# A minibinder for a Staphylococcus hyicus sensor histidine kinase

The target is a sensor histidine kinase from Staphylococcus hyicus, possibly just one domain of it.

Target sequence: MNALDYELELESYVINDFVQEQFMSYFNQFHEKGMVVTFHMPTSYRAFIHHESMIRVLDNVTQNSLRYGNNIVNVSIQELQDDLIVCIQNDTMLDLRTEQLSHLFERSYTLDESRTQQQTGVGLYIVKTLMLRQQGDASIQFNQPMFEMRLTLKRDTACVT

Starting binder: RRKSRGKLDLDKAVESMREYPGAAELSDEAFDAEARSRGHYDGYDLVEAETAALVSYLKSKLQ

Modelled complex:
Amino acid sequence: MNALDYELELESYVINDFVQEQFMSYFNQFHEKGMVVTFHMPTSYRAFIHHESMIRVLDNVTQNSLRYGNNIVNVSIQELQDDLIVCIQNDTMLDLRTEQLSHLFERSYTLDESRTQQQTGVGLYIVKTLMLRQQGDASIQFNQPMFEMRLTLKRDTACVT
Amino acid sequence: RRKSRGKLDLDKAVESMREYPGAAELSDEAFDAEARSRGHYDGYDLVEAETAALVSYLKSKLQ
């Protein structure tokens, strides 16, 4: 454990704007690939995040959608009790089996398969690690052809009542 | 492989649109036209939903 773990402080942000800004900054790149990003986040939520870590998380998730997505990216937020789940869903031509899903967050799993494509460094491992350090989680659901990244965050429900 | 100009610079767009007094009061169509005339995402034929999201976001930052 390095000294950086001691210094991760979570602060409250409007997570809707945070996620929207990240994906909108990539609209040109998605457009160049013929992909459309759609947001479904009608309710505003606040979440506890570490700003720099969350930027890195979303950048890695965005890069995965750009690399493996086919036509669409859907971005939404769900409530689950005291948690928020940021859902980033894209279609893909990849055929992922259940066993592979459990390995997608492992660093070593991806290094062996794609030497000619230079796929090292694109890090769902990094996504998982940084989400856990924010007292959240990352998980994947795959229902062909839809790949869904689920980022779990602690909701800030600051008392208004 | 990336083929485009890279990421949209949303901070630059916000700062630029702040120079237009009353930008937040423009119709969405007029806002979009002004933002494009300033070069923030010209040359891209974004779909209607993407344009609406950009306009809504940029206006929200001009408060």

Every structure and outcome here comes from computation, and none from a measurement of binding.

## The binder's middle loop and third helix

We begin with p.His40Leu, in a binder loop. His40 has no contacts we can assign, because the starting design cannot be placed reliably on the target. The variant underperforms in silico. Its placement is just as uncertain, so contacts offer no explanation, and the starting design remains the running best.

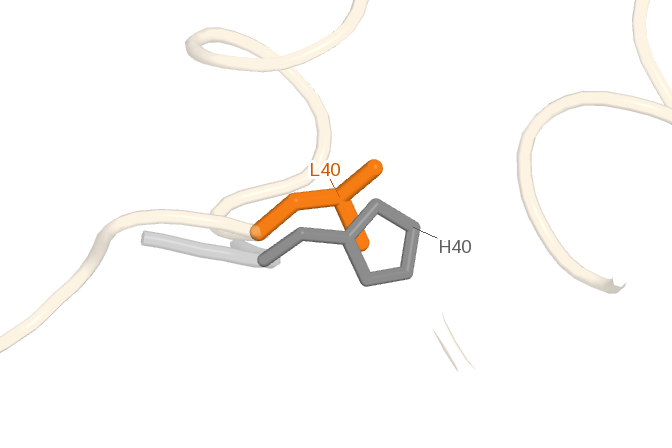
The p.His40Leu site, with the old binder overlaid on the new pose and no target residue near enough to draw; close-ups show old side chains in gray, new ones in orange and target residues in blue. In every panel, a dashed line is a polar contact in that particular model; a bond that most other predictions lack is treated as absent in the text.

A little farther along comes p.Tyr44Met, where the old residue likewise has no known partner. This substitution is predicted to boost binding, and it becomes the running best. The binder now takes a definite position, with Met44 against the target's Phe27 and His31. A flexible, nonpolar chain may fit around those rings more easily than a rigid tyrosine.

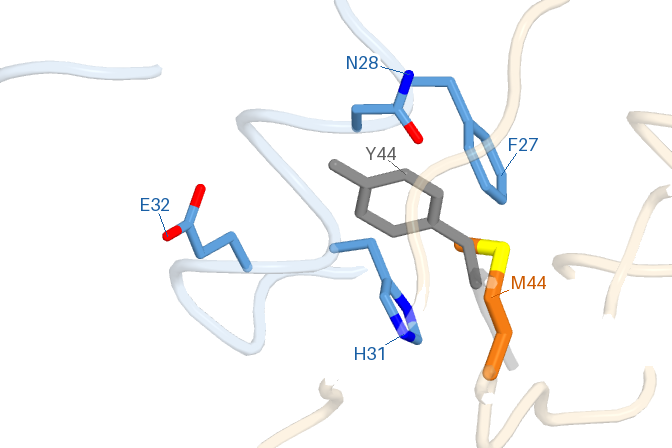
The p.Tyr44Met site with target Phe27, Asn28, His31 and Glu32.

In the binder's third helix, p.Lys61Tyr replaces a lysine that forms a salt bridge with target Glu21. Predicted binding is weaker, so lysine stays. Tyrosine hydrogen-bonds to Glu21, and binder Val47 picks up a contact with target Val36, but these apparently fail to make up for the lost charge pairing.

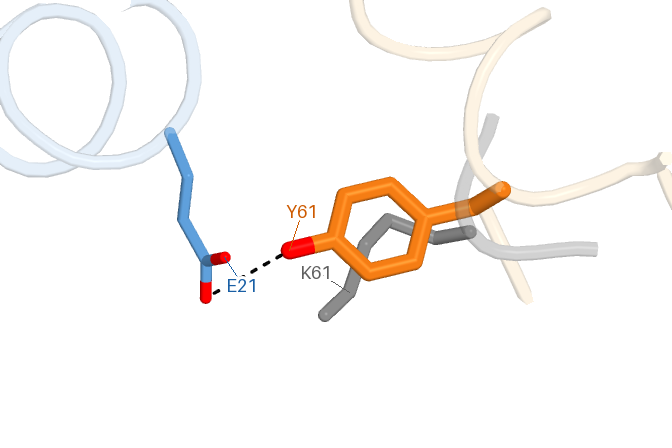
The p.Lys61Tyr site with target Glu21.

Back in the loop, p.Leu46Lys changes a residue that rests against target Phe27. The result is a large predicted loss. The binder no longer has a dependable pose, plausibly because a charged group is costly to bury where leucine covered the ring.

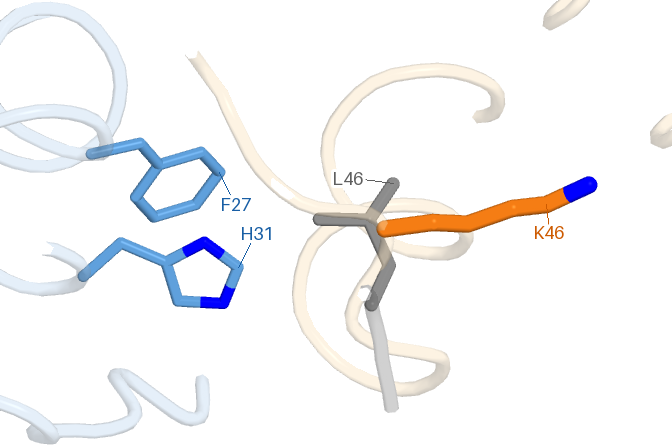
The p.Leu46Lys site with target Phe27 and His31.

Next is p.Leu54Met, at a third-helix position touching target Met24 and Phe27. This variant underperforms badly in silico, and its placement becomes uncertain. Methionine is also hydrophobic, so the site may depend on leucine's branched shape as well as its nonpolar character.

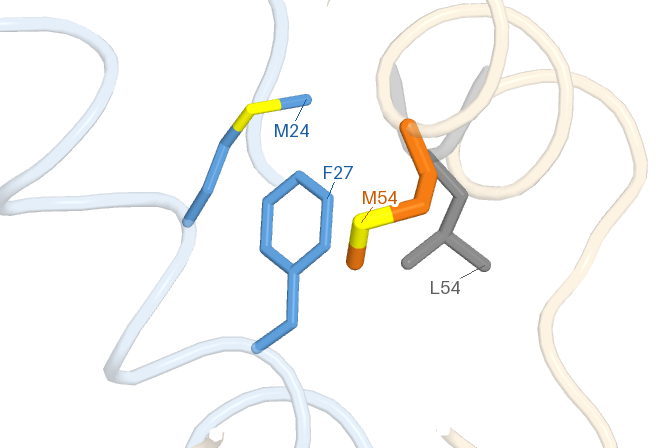
The p.Leu54Met site with target Met24 and Phe27.

With p.Leu46Asn we return to the loop leucine on target Phe27. Predicted binding is far weaker, and no reliable pose emerges. Asparagine is close to leucine in size, which suggests that its polar amide is a poor substitute for a hydrocarbon surface here.

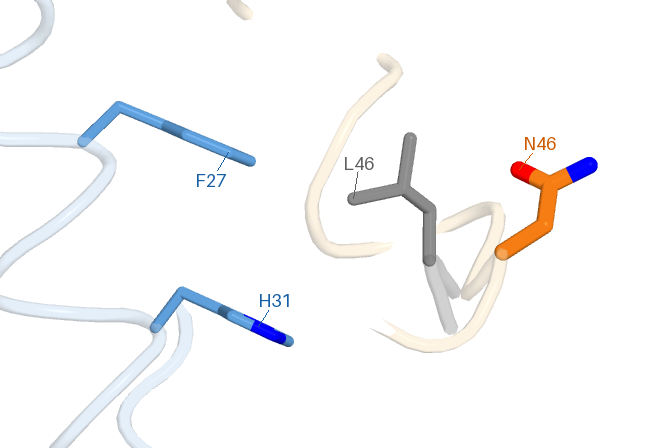
The p.Leu46Asn site with target Phe27 and His31.

## The N-terminal loop and the central contact surface

The running best still carries only p.Tyr44Met. We now take p.Leu8Thr, where binder Leu8 leans on target Phe27 and hydrogen-bonds through its backbone to Asn28. The substitution is predicted to diminish binding. Thr8 has no persistent partner, and binder Ala53 loses contact with target Met24. A shorter, more polar side chain may be unable to hold this loop against the target.

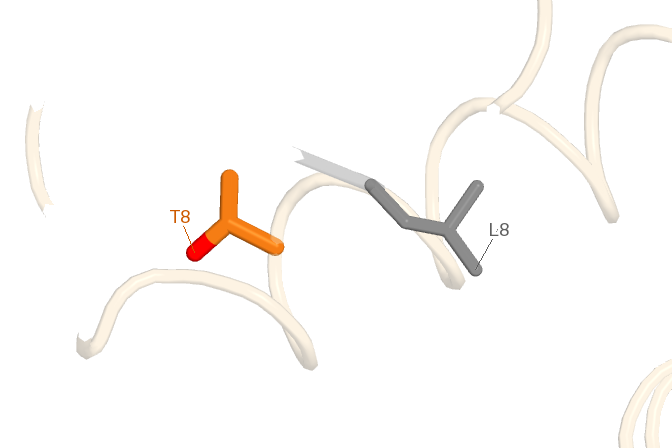
The p.Leu8Thr site, with the old binder overlaid on the new pose and no target residue close enough to show.

The variant p.Leu8Gln replaces the same leucine, with its links to target Phe27 and Asn28. Predicted binding is about the same, and the running best stands. Gln8 also disengages, and Ala53 again leaves Met24, but binder Lys7 forms a salt bridge with target Glu21. That new pairing may offset the losses.

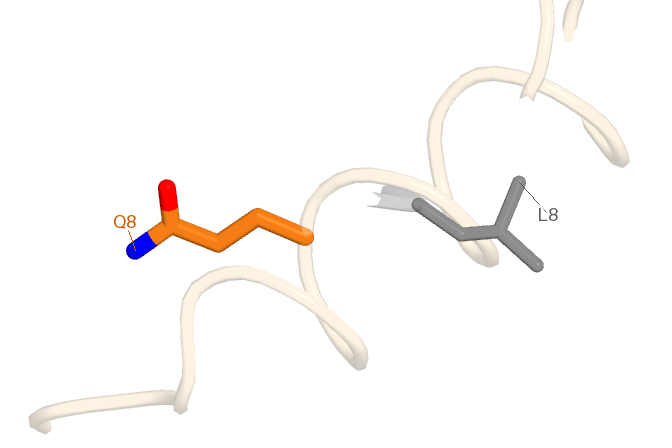
The p.Leu8Gln site, with the old binder superimposed on the new pose and no target residue within drawing range.

In the third helix, p.Tyr57Ile removes a ring that lies across target Gln20, Glu21 and Met24. A steep predicted loss follows, with no trustworthy placement of the binder. Isoleucine probably lacks the reach and broad face needed to cover this stretch of target helix.

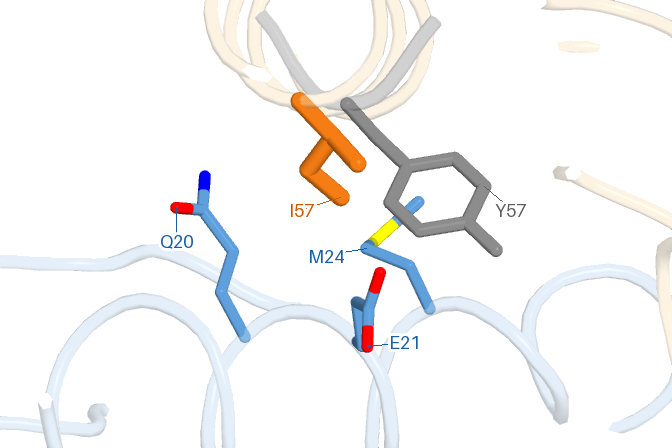
The p.Tyr57Ile site with target Gln20, Glu21 and Met24.

Then comes p.Leu8Asn, again at the leucine beside target Phe27 and Asn28. It underperforms in silico. Asn8 makes no lasting contact, and binder Ala53 parts from target Met24. The polar replacements all seem to release this position, and here no salt bridge appears in compensation.

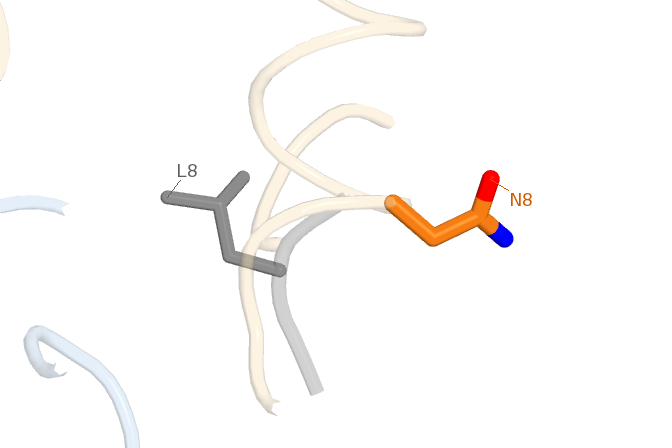
The p.Leu8Asn site, with the old binder laid over the new pose and no target residue near enough to appear.

Nearer the N terminus, p.Ser4Gln alters a loop residue with no stable target contact. Predicted binding is essentially unchanged, and we keep serine. Gln4 is equally unengaged, as might be expected away from the interface. The Ala53 contact with target Met24 disappears here too, so that loss alone probably does not explain the weaker variants at position 8.

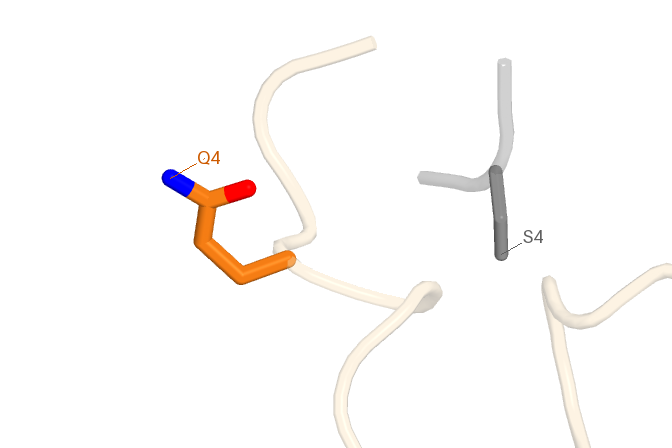
The p.Ser4Gln site, with the old binder overlaid on the new pose and no target residue close enough to draw.

The substitution p.Leu46Thr revisits the binder's middle-loop contact with target Phe27. Here we get a predicted loss, though milder than with lysine or asparagine. Thr46 only grazes Phe27 and His31, while binder Ala53 loses Met24. Threonine's methyl group may preserve some nonpolar contact, but the side chain seems too short to fill the space.

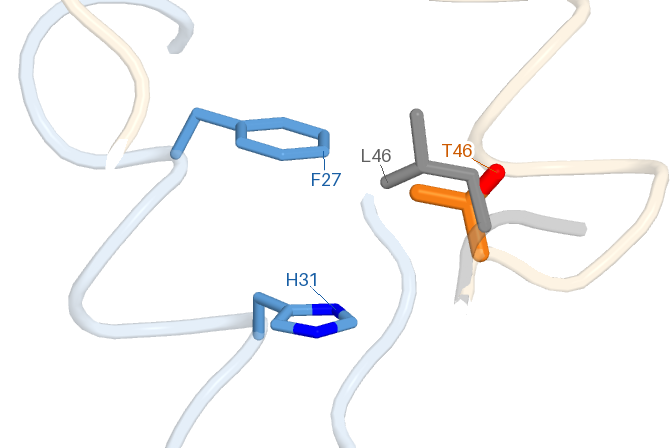
The p.Leu46Thr site with target Phe27 and His31.

With p.Leu54Asp, we change the helical leucine that meets target Met24 and Phe27. This is predicted to diminish binding sharply, and the pose becomes unreliable. Burying a carboxylate against hydrophobic residues is likely costly, and aspartate is also poor at stabilizing helices. Given the methionine result, the position appears to need both the chemistry and the shape of leucine.

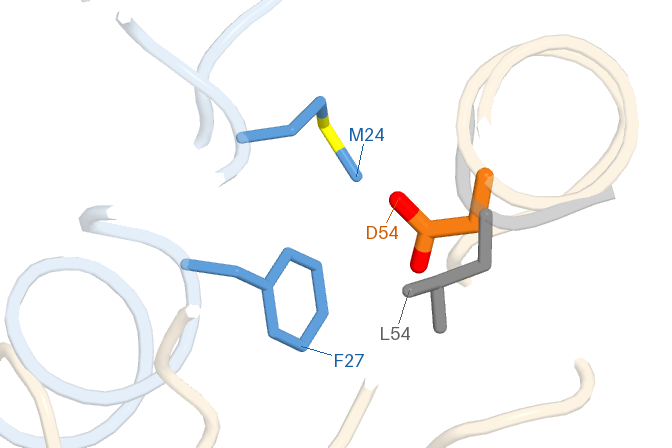
The p.Leu54Asp site with target Met24 and Phe27, the variant overlaid on the earlier design's pose.

## Around the target's Met24 and Phe27

Still building on p.Tyr44Met, we come to p.Ala53Thr in the third helix, where alanine touches target Met24. The variant outperforms the running best by a wide margin in silico and takes its place. Thr53 packs against Met24 and Phe39 and hydrogen-bonds to the backbone of Val37, in a target strand. Its methyl and hydroxyl groups seem well matched to a spot offering both nonpolar side chains and an available backbone partner. The gain comes even though binder Glu50 loses contact with target Phe27, and binder Leu54 with Met24.

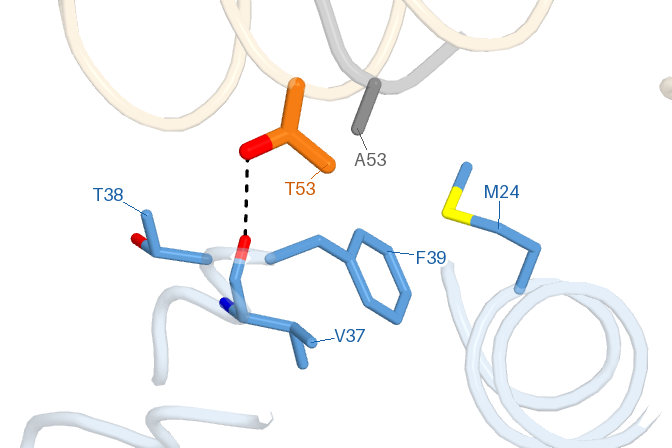
The p.Ala53Thr site with target Met24, Val37, Thr38 and Phe39.

On this new background, p.Leu8Ile changes the leucine that contacts target Phe27 and bonds through its backbone to Asn28. Predicted binding is stronger, and this substitution is carried forward too. Ile8 preserves those interactions, and binder Lys7 now rests against Asn28. Isoleucine branches near the backbone, as threonine does, but is larger and wholly nonpolar, so it may steady the loop while still covering the ring.

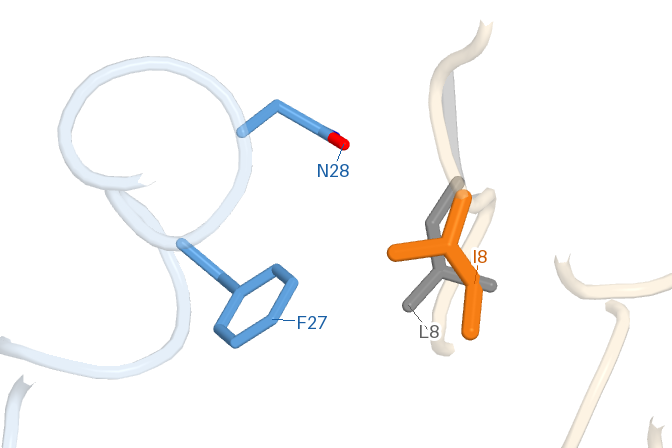
The p.Leu8Ile site with target Phe27 and Asn28.

The variant p.Thr53Phe replaces the threonine that meets target Met24, Phe39 and the Val37 backbone. It brings a large predicted loss, and the binder cannot be placed with confidence. Phenylalanine has no hydroxyl for the hydrogen bond and is probably too bulky for a space that accommodates alanine or threonine.

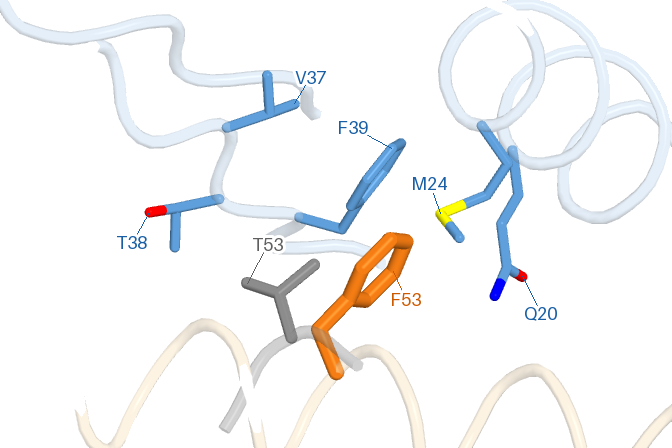
The p.Thr53Phe site with target Gln20, Met24, Val37, Thr38 and Phe39.

In p.Leu46Phe, we replace a leucine that by now touches target His31 as well as Phe27. Predicted binding is much weaker. Phe46 touches the same residues, so the contacts do not explain the drop. Alongside lysine, asparagine and threonine, it suggests that leucine's particular size and shape matter as well as its hydrophobicity.

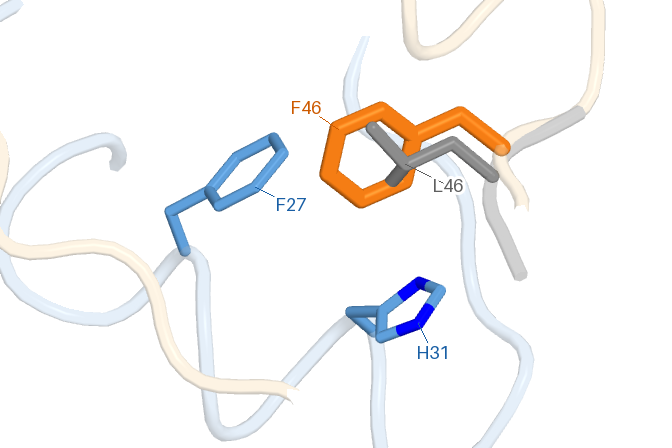
The p.Leu46Phe site with target Phe27 and His31.

## The assembled interface

The best design overall combines p.Tyr44Met, p.Ala53Thr and p.Leu8Ile. It far outperforms the starting design in silico, and its interface is predicted with confidence.

Final binder: RRKSRGKIDLDKAVESMREYPGAAELSDEAFDAEARSRGHYDGMDLVEAETATLVSYLKSKLQ

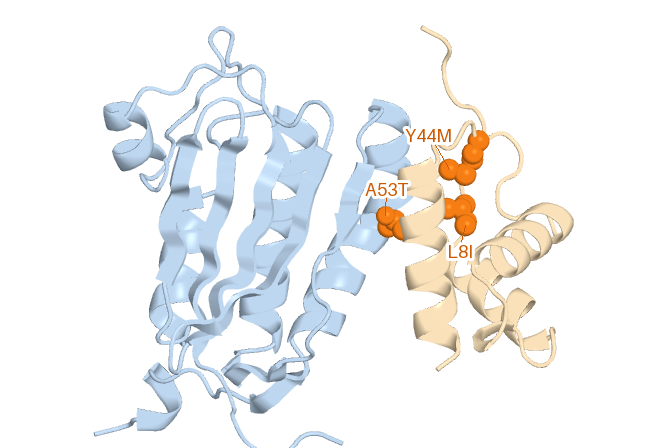
The whole final complex, with the target in pale blue, the binder in pale orange and side chains that differ from the start as orange spheres.

So what does this target want? The predictions favor nonpolar side chains of closely matched shape around its helical Met24, Phe27 and His31. Binder Ile8, Leu46 and Leu54 gather on Phe27, while Met44 and Leu46 meet His31. Binder Leu10 on Met24 and Glu50 on His31 and Val36 also take part, although neither was varied.

Along the binder's third helix, the predictions favor a small side chain at position 53 that can both pack and hydrogen-bond to the target's Val37 backbone. They favor tyrosine at 57, covering Gln20, Glu21 and Met24 and hydrogen-bonding to Glu21, and a positive charge at 61 to pair with that same glutamate.

They weigh against polar or charged replacements for Leu46 and Leu54, and against polar residues at position 8, where glutamine only breaks even. Hydrophobicity alone is not enough, either: phenylalanine at 46 or 53, methionine at 54 and isoleucine at 57 all bring large predicted losses.